# Side-chain replacements in a minibinder against the antitoxin HigA

Target, a bacterial addiction module antidote protein of the HigA family: MATSGLISRDDLDEGRVDLSEEDSGERLSPVHPGEVLRHEFLGPLALTAHALALALRVPANRITTILAGQRAVTAETALRLARHFGTSPGFWLNLQKAYELEVAEREAGARIRAEVLPRPAPTA

Starting design, a 63-residue minibinder: MTEEMRLKLGQFGATYAKHYLGTPLDNDDIRDIARALIGVTTSQLESTFQRAIESAVARRRRQ

Predicted complex (target, then binder):
């Protein structure tokens, strides 16, 4: 499989992008927990979305929309996934929260920093 | 797991470390986390990923 849709072109040719501090997120698209579920759980375990929904006792469209990156993993769904796959619920919730932060940062981060000032901090 | 997915998870780990552990990570840390995920099975994914993030954070805190 080829590397399609990578943002690495800007990282390589620019050379000084210094992505480590800015958290631009433009290097790679944010990873939705559904992407991890599809490629790292369902695929390797040969499970279909329908089979997972039956196993979790949830409607199939909840699973398919999570897999499509269109639905958040809620705490209840995280508990069901954790029970079924043997992860912690926190694994799924941490993926979801970091995804939401990454998306929000990419879409609104500059505007937020421009319009919301830090409270005067003692450590500054 | 593809190289792209490993790098995406490394980037996720950096976002997590920054916002939840208070420890910004750089691109070398991201690549180190991604490298730690080579060959990881479904059952090992959470534990290996968590250890890689913690290792990167520990290195930064010692600096």

The binder met the target through its first and third helices. Along helix 1, Met5 lay against target Glu35 and His39, while Lys8 and Gln11 reached the target loop at Leu28 and Ser29. Binder Phe12, Thr15, Tyr16, His19 and Tyr20 followed the helical target surface from Asn94 to Glu102. From helix 3, Thr42, Leu45 and Glu46 covered a patch formed by target Glu40, Phe41, Ser88 and Phe91.

All structures and effects on binding described here were computed by a structure prediction model, not measured in a laboratory.

## 1. Glu4Trp

Glu4Trp, made in helix 1 of the starting design, was expected to reduce affinity. The glutamate had only grazed target Leu28, whereas tryptophan rested against it and the binder shifted. The added packing may not have repaid the cost of accommodating so large a ring.

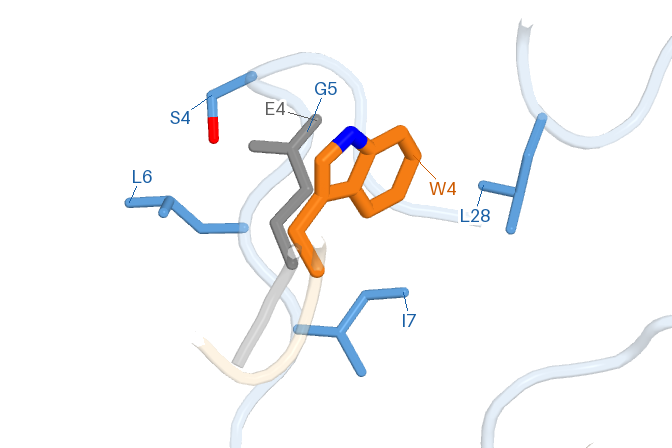
Glu4Trp, with the old side chain in gray, the new one in orange, and target residues including Leu6 and Leu28 in blue. These views use one predicted model apiece and draw its polar contacts as dashes; the text counts only contacts that most of the models share.

## 2. Met5Ser

The predicted effect of Met5Ser on the starting design was negative. Serine exchanged methionine's packing against target Glu35 and His39 for a hydrogen bond to Glu40. The binder moved, gaining contact with target Val36, but its Lys8 and Gln11 lost their hydrogen bonds to the target loop. The longer side chain probably helped seat helix 1.

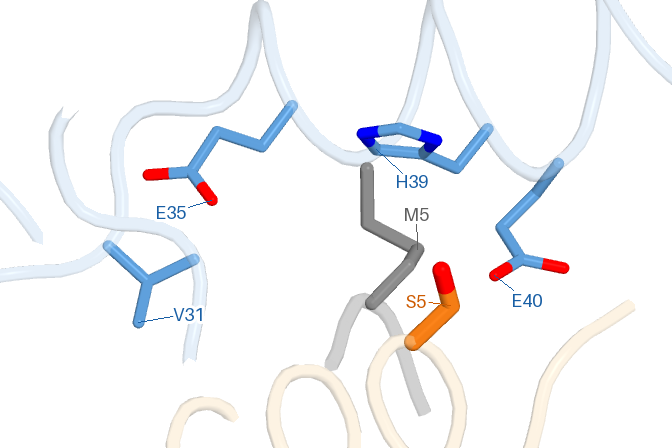
Met5Ser beside target Glu35, His39 and Glu40.

## 3. Lys8Trp

Lys8Trp was disfavored by the calculation relative to the start. Lysine had formed a salt bridge with target Glu35 and a hydrogen bond to Ser29. Tryptophan offered only packing, against target Val31 and Glu35, and binder Gln11 lost its bond to the target backbone. This acidic spot appeared to prefer a positive charge.

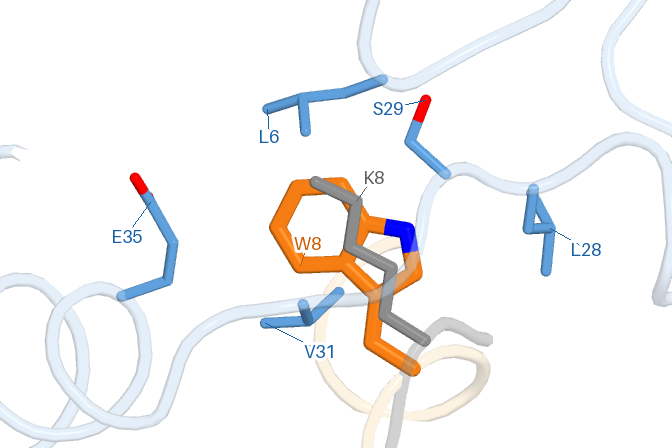
Lys8Trp among target Leu28, Ser29, Val31 and Glu35.

## 4. Glu46Leu

With Glu46Leu in helix 3, the modelled interface deteriorated sharply from the start. Glutamate had hydrogen-bonded to both the side chain and backbone of target Ser88 while leaning on Phe91. Leucine cannot make those bonds, which may explain why the variant could not be placed on the target with confidence.

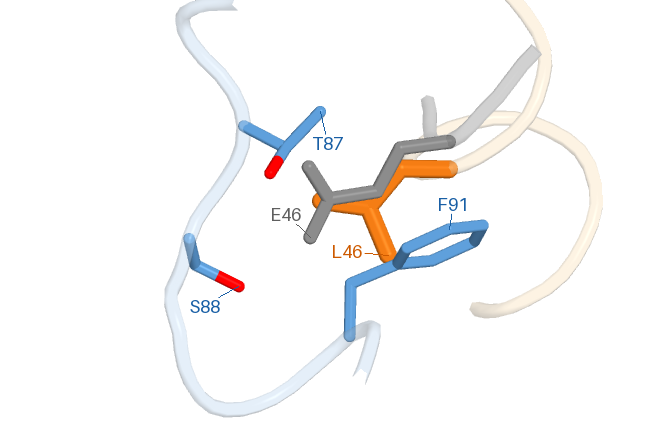
Glu46Leu with target Thr87, Ser88 and Phe91.

## 5. Leu9Trp

The calculation disfavored Leu9Trp, leaving the start as the best design so far. Leucine had made only glancing contact from helix 1, while tryptophan pressed against target Val36, Phe91 and Leu95. As the binder shifted, its Asn27 reached target Asp18 and Leu19, and its Met5 left target His39. These changes were mostly gains and did not readily explain the result.

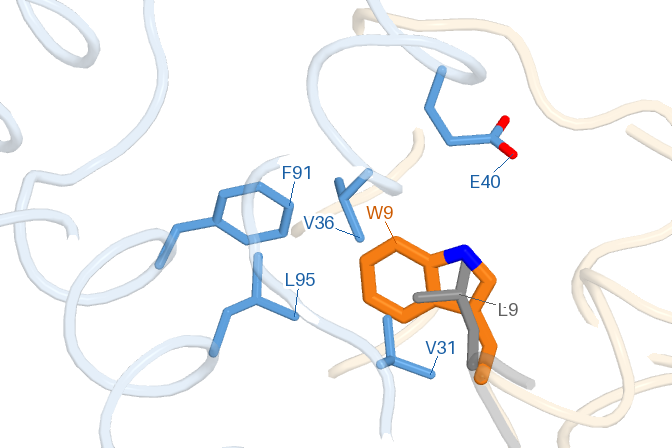
Leu9Trp near target Val36, Phe91 and Leu95.

## 6. Lys8Tyr

Lys8Tyr was expected to reduce affinity relative to the start. Tyrosine lay against target Leu6 and Val31, giving up lysine's links to Glu35 and Ser29, and binder Gln11 again lost its hydrogen bond. As with tryptophan, aromatic packing seemed a poor substitute for these polar interactions.

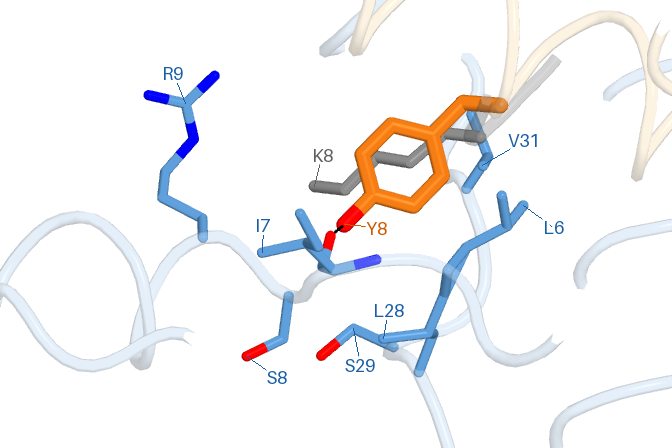
Lys8Tyr with target Leu6, Leu28, Ser29 and Val31.

## 7. Glu4Leu

Glu4Leu left predicted affinity about unchanged and was not kept. Like glutamate, leucine merely brushed target Leu28, so its hydrophobic surface apparently found little use. A shift brought binder Asn27 onto target Leu19 without evident benefit.

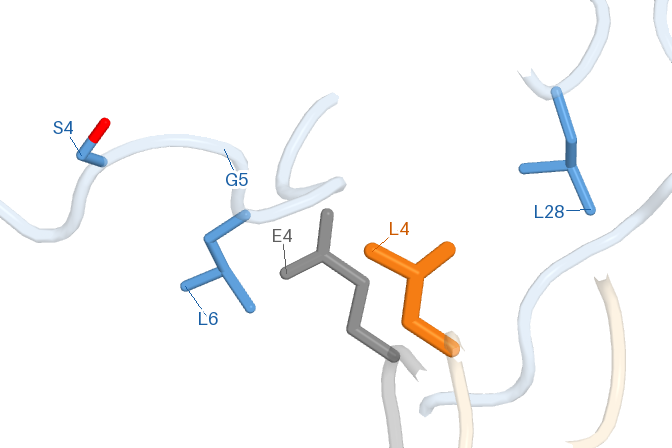
Glu4Leu near target Leu6 and Leu28.

## 8. Glu4Tyr

The predicted effect of Glu4Tyr was neutral, and the start remained the best design so far. Tyrosine settled against target Leu28, and binder Lys8 added a hydrogen bond to the backbone of target Ser29 and packing against Glu35. Binder Met5 lost touch with target His39, perhaps offsetting those gains.

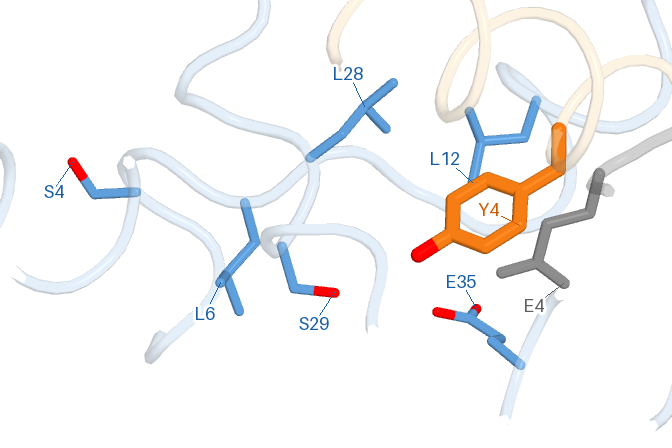
Glu4Tyr alongside target Leu28, Ser29 and Glu35.

## 9. Tyr20Glu

Tyr20Glu in helix 1 was expected to enhance affinity, and this variant became the best design so far. Tyrosine had simply rested against target Lys97. In a shifted pose, glutamate kept that packing and added a salt bridge, suggesting that the lysine was better served by an opposite charge than by a ring.

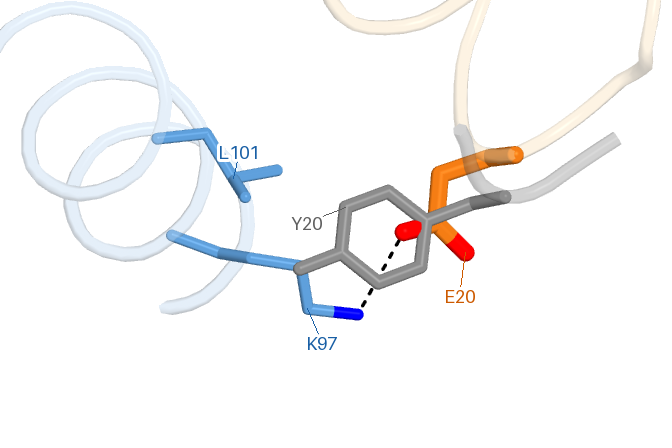
Tyr20Glu beside target Lys97 and Leu101.

## 10. Glu4Trp

Added to the Glu20 design, Glu4Trp had a negative predicted effect and was dropped. This time tryptophan traded a faint contact with target Leu28 for a faint one with Glu35. The ring seemed to bring bulk without finding a surface to bury it.

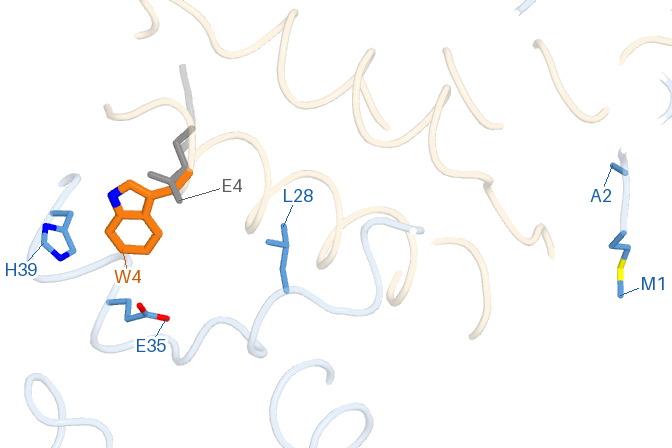
Glu4Trp with target Leu28, Glu35 and His39.

## 11. Leu45Met

Leu45Met in binder helix 3 was strongly disfavored by the calculation against the Glu20 design. Leucine had touched target Glu40, Phe41 and Phe91, and methionine retained only Glu40 and Phe91. A branched side chain may fit this aromatic patch better than a flexible one, although the contact change was small for so large an effect.

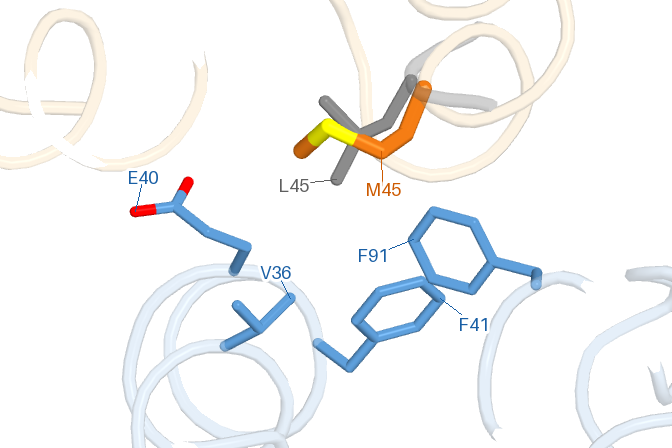
Leu45Met among target Val36, Glu40, Phe41 and Phe91.

## 12. Phe12Trp

Phe12Trp in helix 1 was expected to reduce the affinity of the Glu20 design greatly. Tryptophan preserved phenylalanine's packing against target Asn94, Leu95 and Ala98 and even added a hydrogen bond to the Leu95 backbone. The contacts did not account for the loss, though the larger ring may have crowded the site.

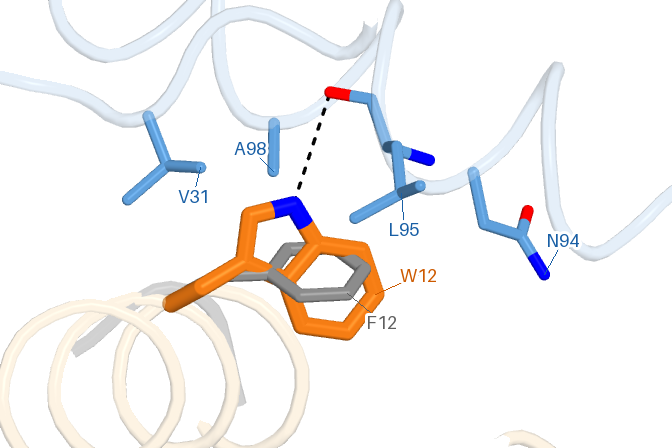
Phe12Trp with target Asn94, Leu95 and Ala98.

## 13. Arg60Gln

The calculation favored Arg60Gln, which joined Glu20 in the best design so far. Neither arginine nor glutamine held a lasting contact with the target from this position late in helix 3. The binder shifted and carried less positive charge, but no direct interaction explained the gain.

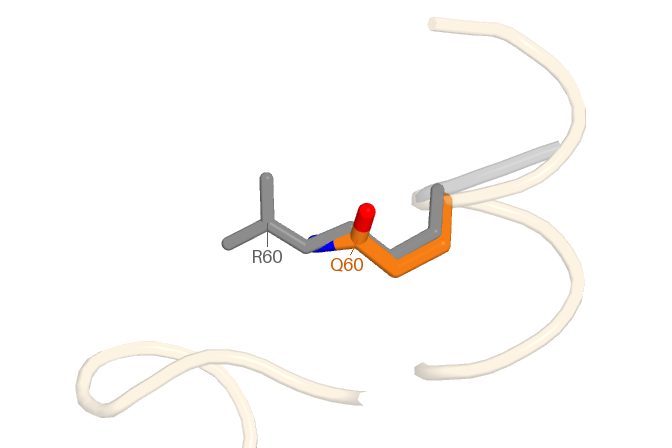
Arg60Gln, with no target residue close enough to be drawn.

## 14. Lys8Tyr

When Lys8Tyr was made in the design carrying Glu20 and Gln60, the modelled interface deteriorated severely. Tyrosine kept lysine's packing against target Leu28 and Val31 but lost the Glu35 salt bridge and Ser29 hydrogen bond. Binder Phe12 also left target Asn94 and picked up Val31 and Tyr99. With packing at position 8 preserved, lysine's charged tip looked like the important feature.

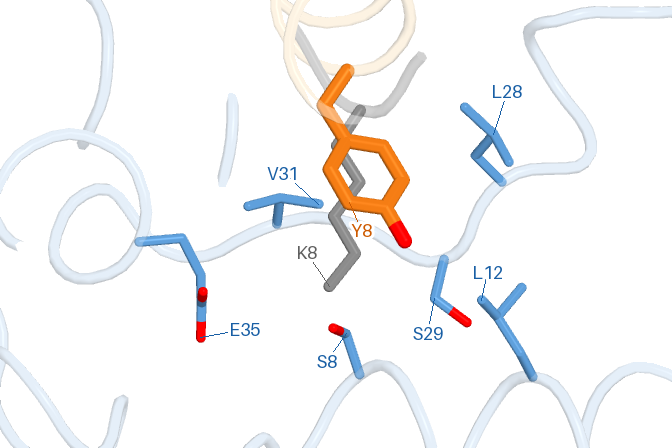
Lys8Tyr among target Leu28, Ser29, Val31 and Glu35.

## 15. Phe12His

Phe12His had a negative predicted effect on the best design so far. Histidine stayed against target Leu95 and Ala98 but lost Asn94, while a shift brought binder Gln11 to target Gly25. The smaller, more polar ring probably covered this largely nonpolar surface less well.

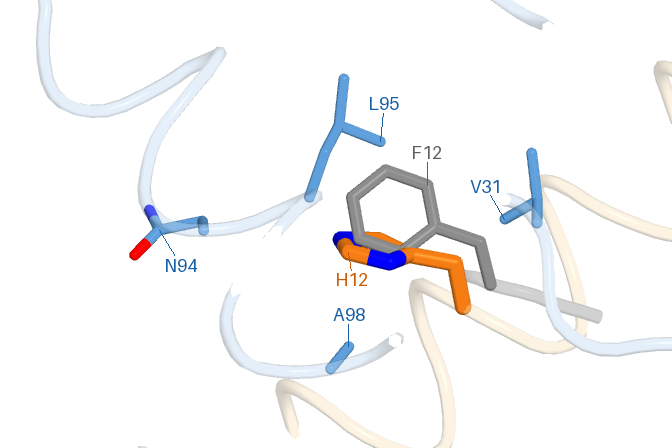
Phe12His near target Val31, Asn94, Leu95 and Ala98.

## 16. Thr42Leu

Thr42Leu in helix 3 was expected to reduce affinity substantially and was not kept. Threonine had hydrogen-bonded to the backbone of target Glu40 while touching Phe41. Leucine retained Phe41 and reached target Leu45, but the bond disappeared and the binder moved, suggesting that the hydroxyl had helped position the helix.

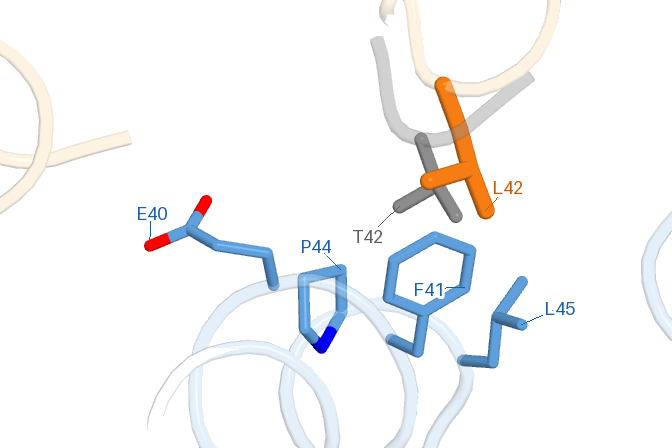
Thr42Leu beside target Glu40, Phe41, Pro44 and Leu45.

## 17. Phe49Leu

With Phe49Leu in helix 3, the modelled interface improved over the best design so far, and the replacement was kept. Phenylalanine had made no persistent target contact, whereas leucine lightly touched target Phe91, a change too modest to explain the gain clearly. Binder Leu45 also lost its contact with target Phe41, so that loss alone was unlikely to explain the Leu45Met result.

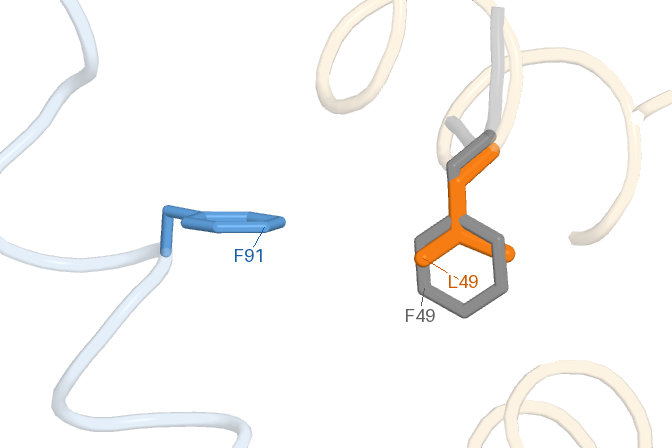
Phe49Leu next to target Phe91.

## The final design

The best design overall combined Tyr20Glu, Phe49Leu and Arg60Gln: MTEEMRLKLGQFGATYAKHELGTPLDNDDIRDIARALIGVTTSQLESTLQRAIESAVARQRRQ

The calculation strongly favored it over the start, and its interface was predicted with confidence. The original polar contacts remained, joined by the salt bridge from binder Glu20 to target Lys97. Helix 2 also contributed, with binder Asn27 and Ile30 resting against target Leu19.

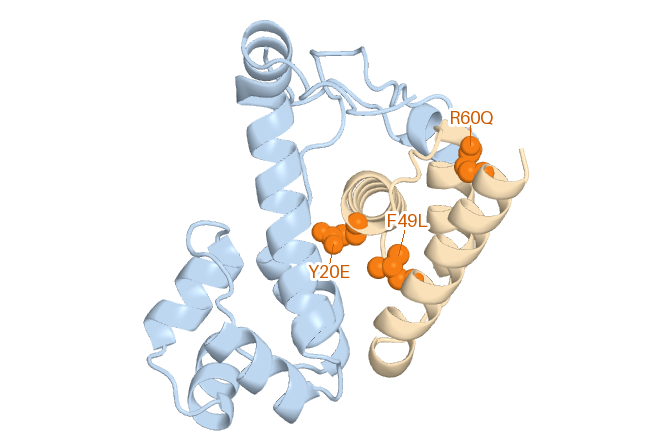
The final complex, with the target in pale blue, the binder in pale orange and the side chains that differ from the start as orange spheres.

## What this target wants from a binder

The predictions favored well-placed polar groups around hydrophobic side chains of moderate size. On binder helix 1, that meant lysine at position 8 for target Glu35 and Ser29, and glutamate at 20 for target Lys97. Methionine was preferred to serine at 5, and phenylalanine at 12 suited target Asn94, Leu95 and Ala98 better than a larger or more polar ring.

On helix 3, they favored threonine at 42 and glutamate at 46, bonding to the target's Glu40 backbone and Ser88 respectively, with leucine at 45 against target Phe91. Leucine at 49 and glutamine at 60 were also preferred, for reasons the contacts left unclear.

The replacements to avoid, according to the predictions, were those exchanging a polar anchor at 8, 42 or 46 for nonpolar packing, along with methionine at 45. Position 4 tolerated leucine and tyrosine without benefit, but tryptophan was disfavored there and at 8, 9 and 12, even where it added contacts.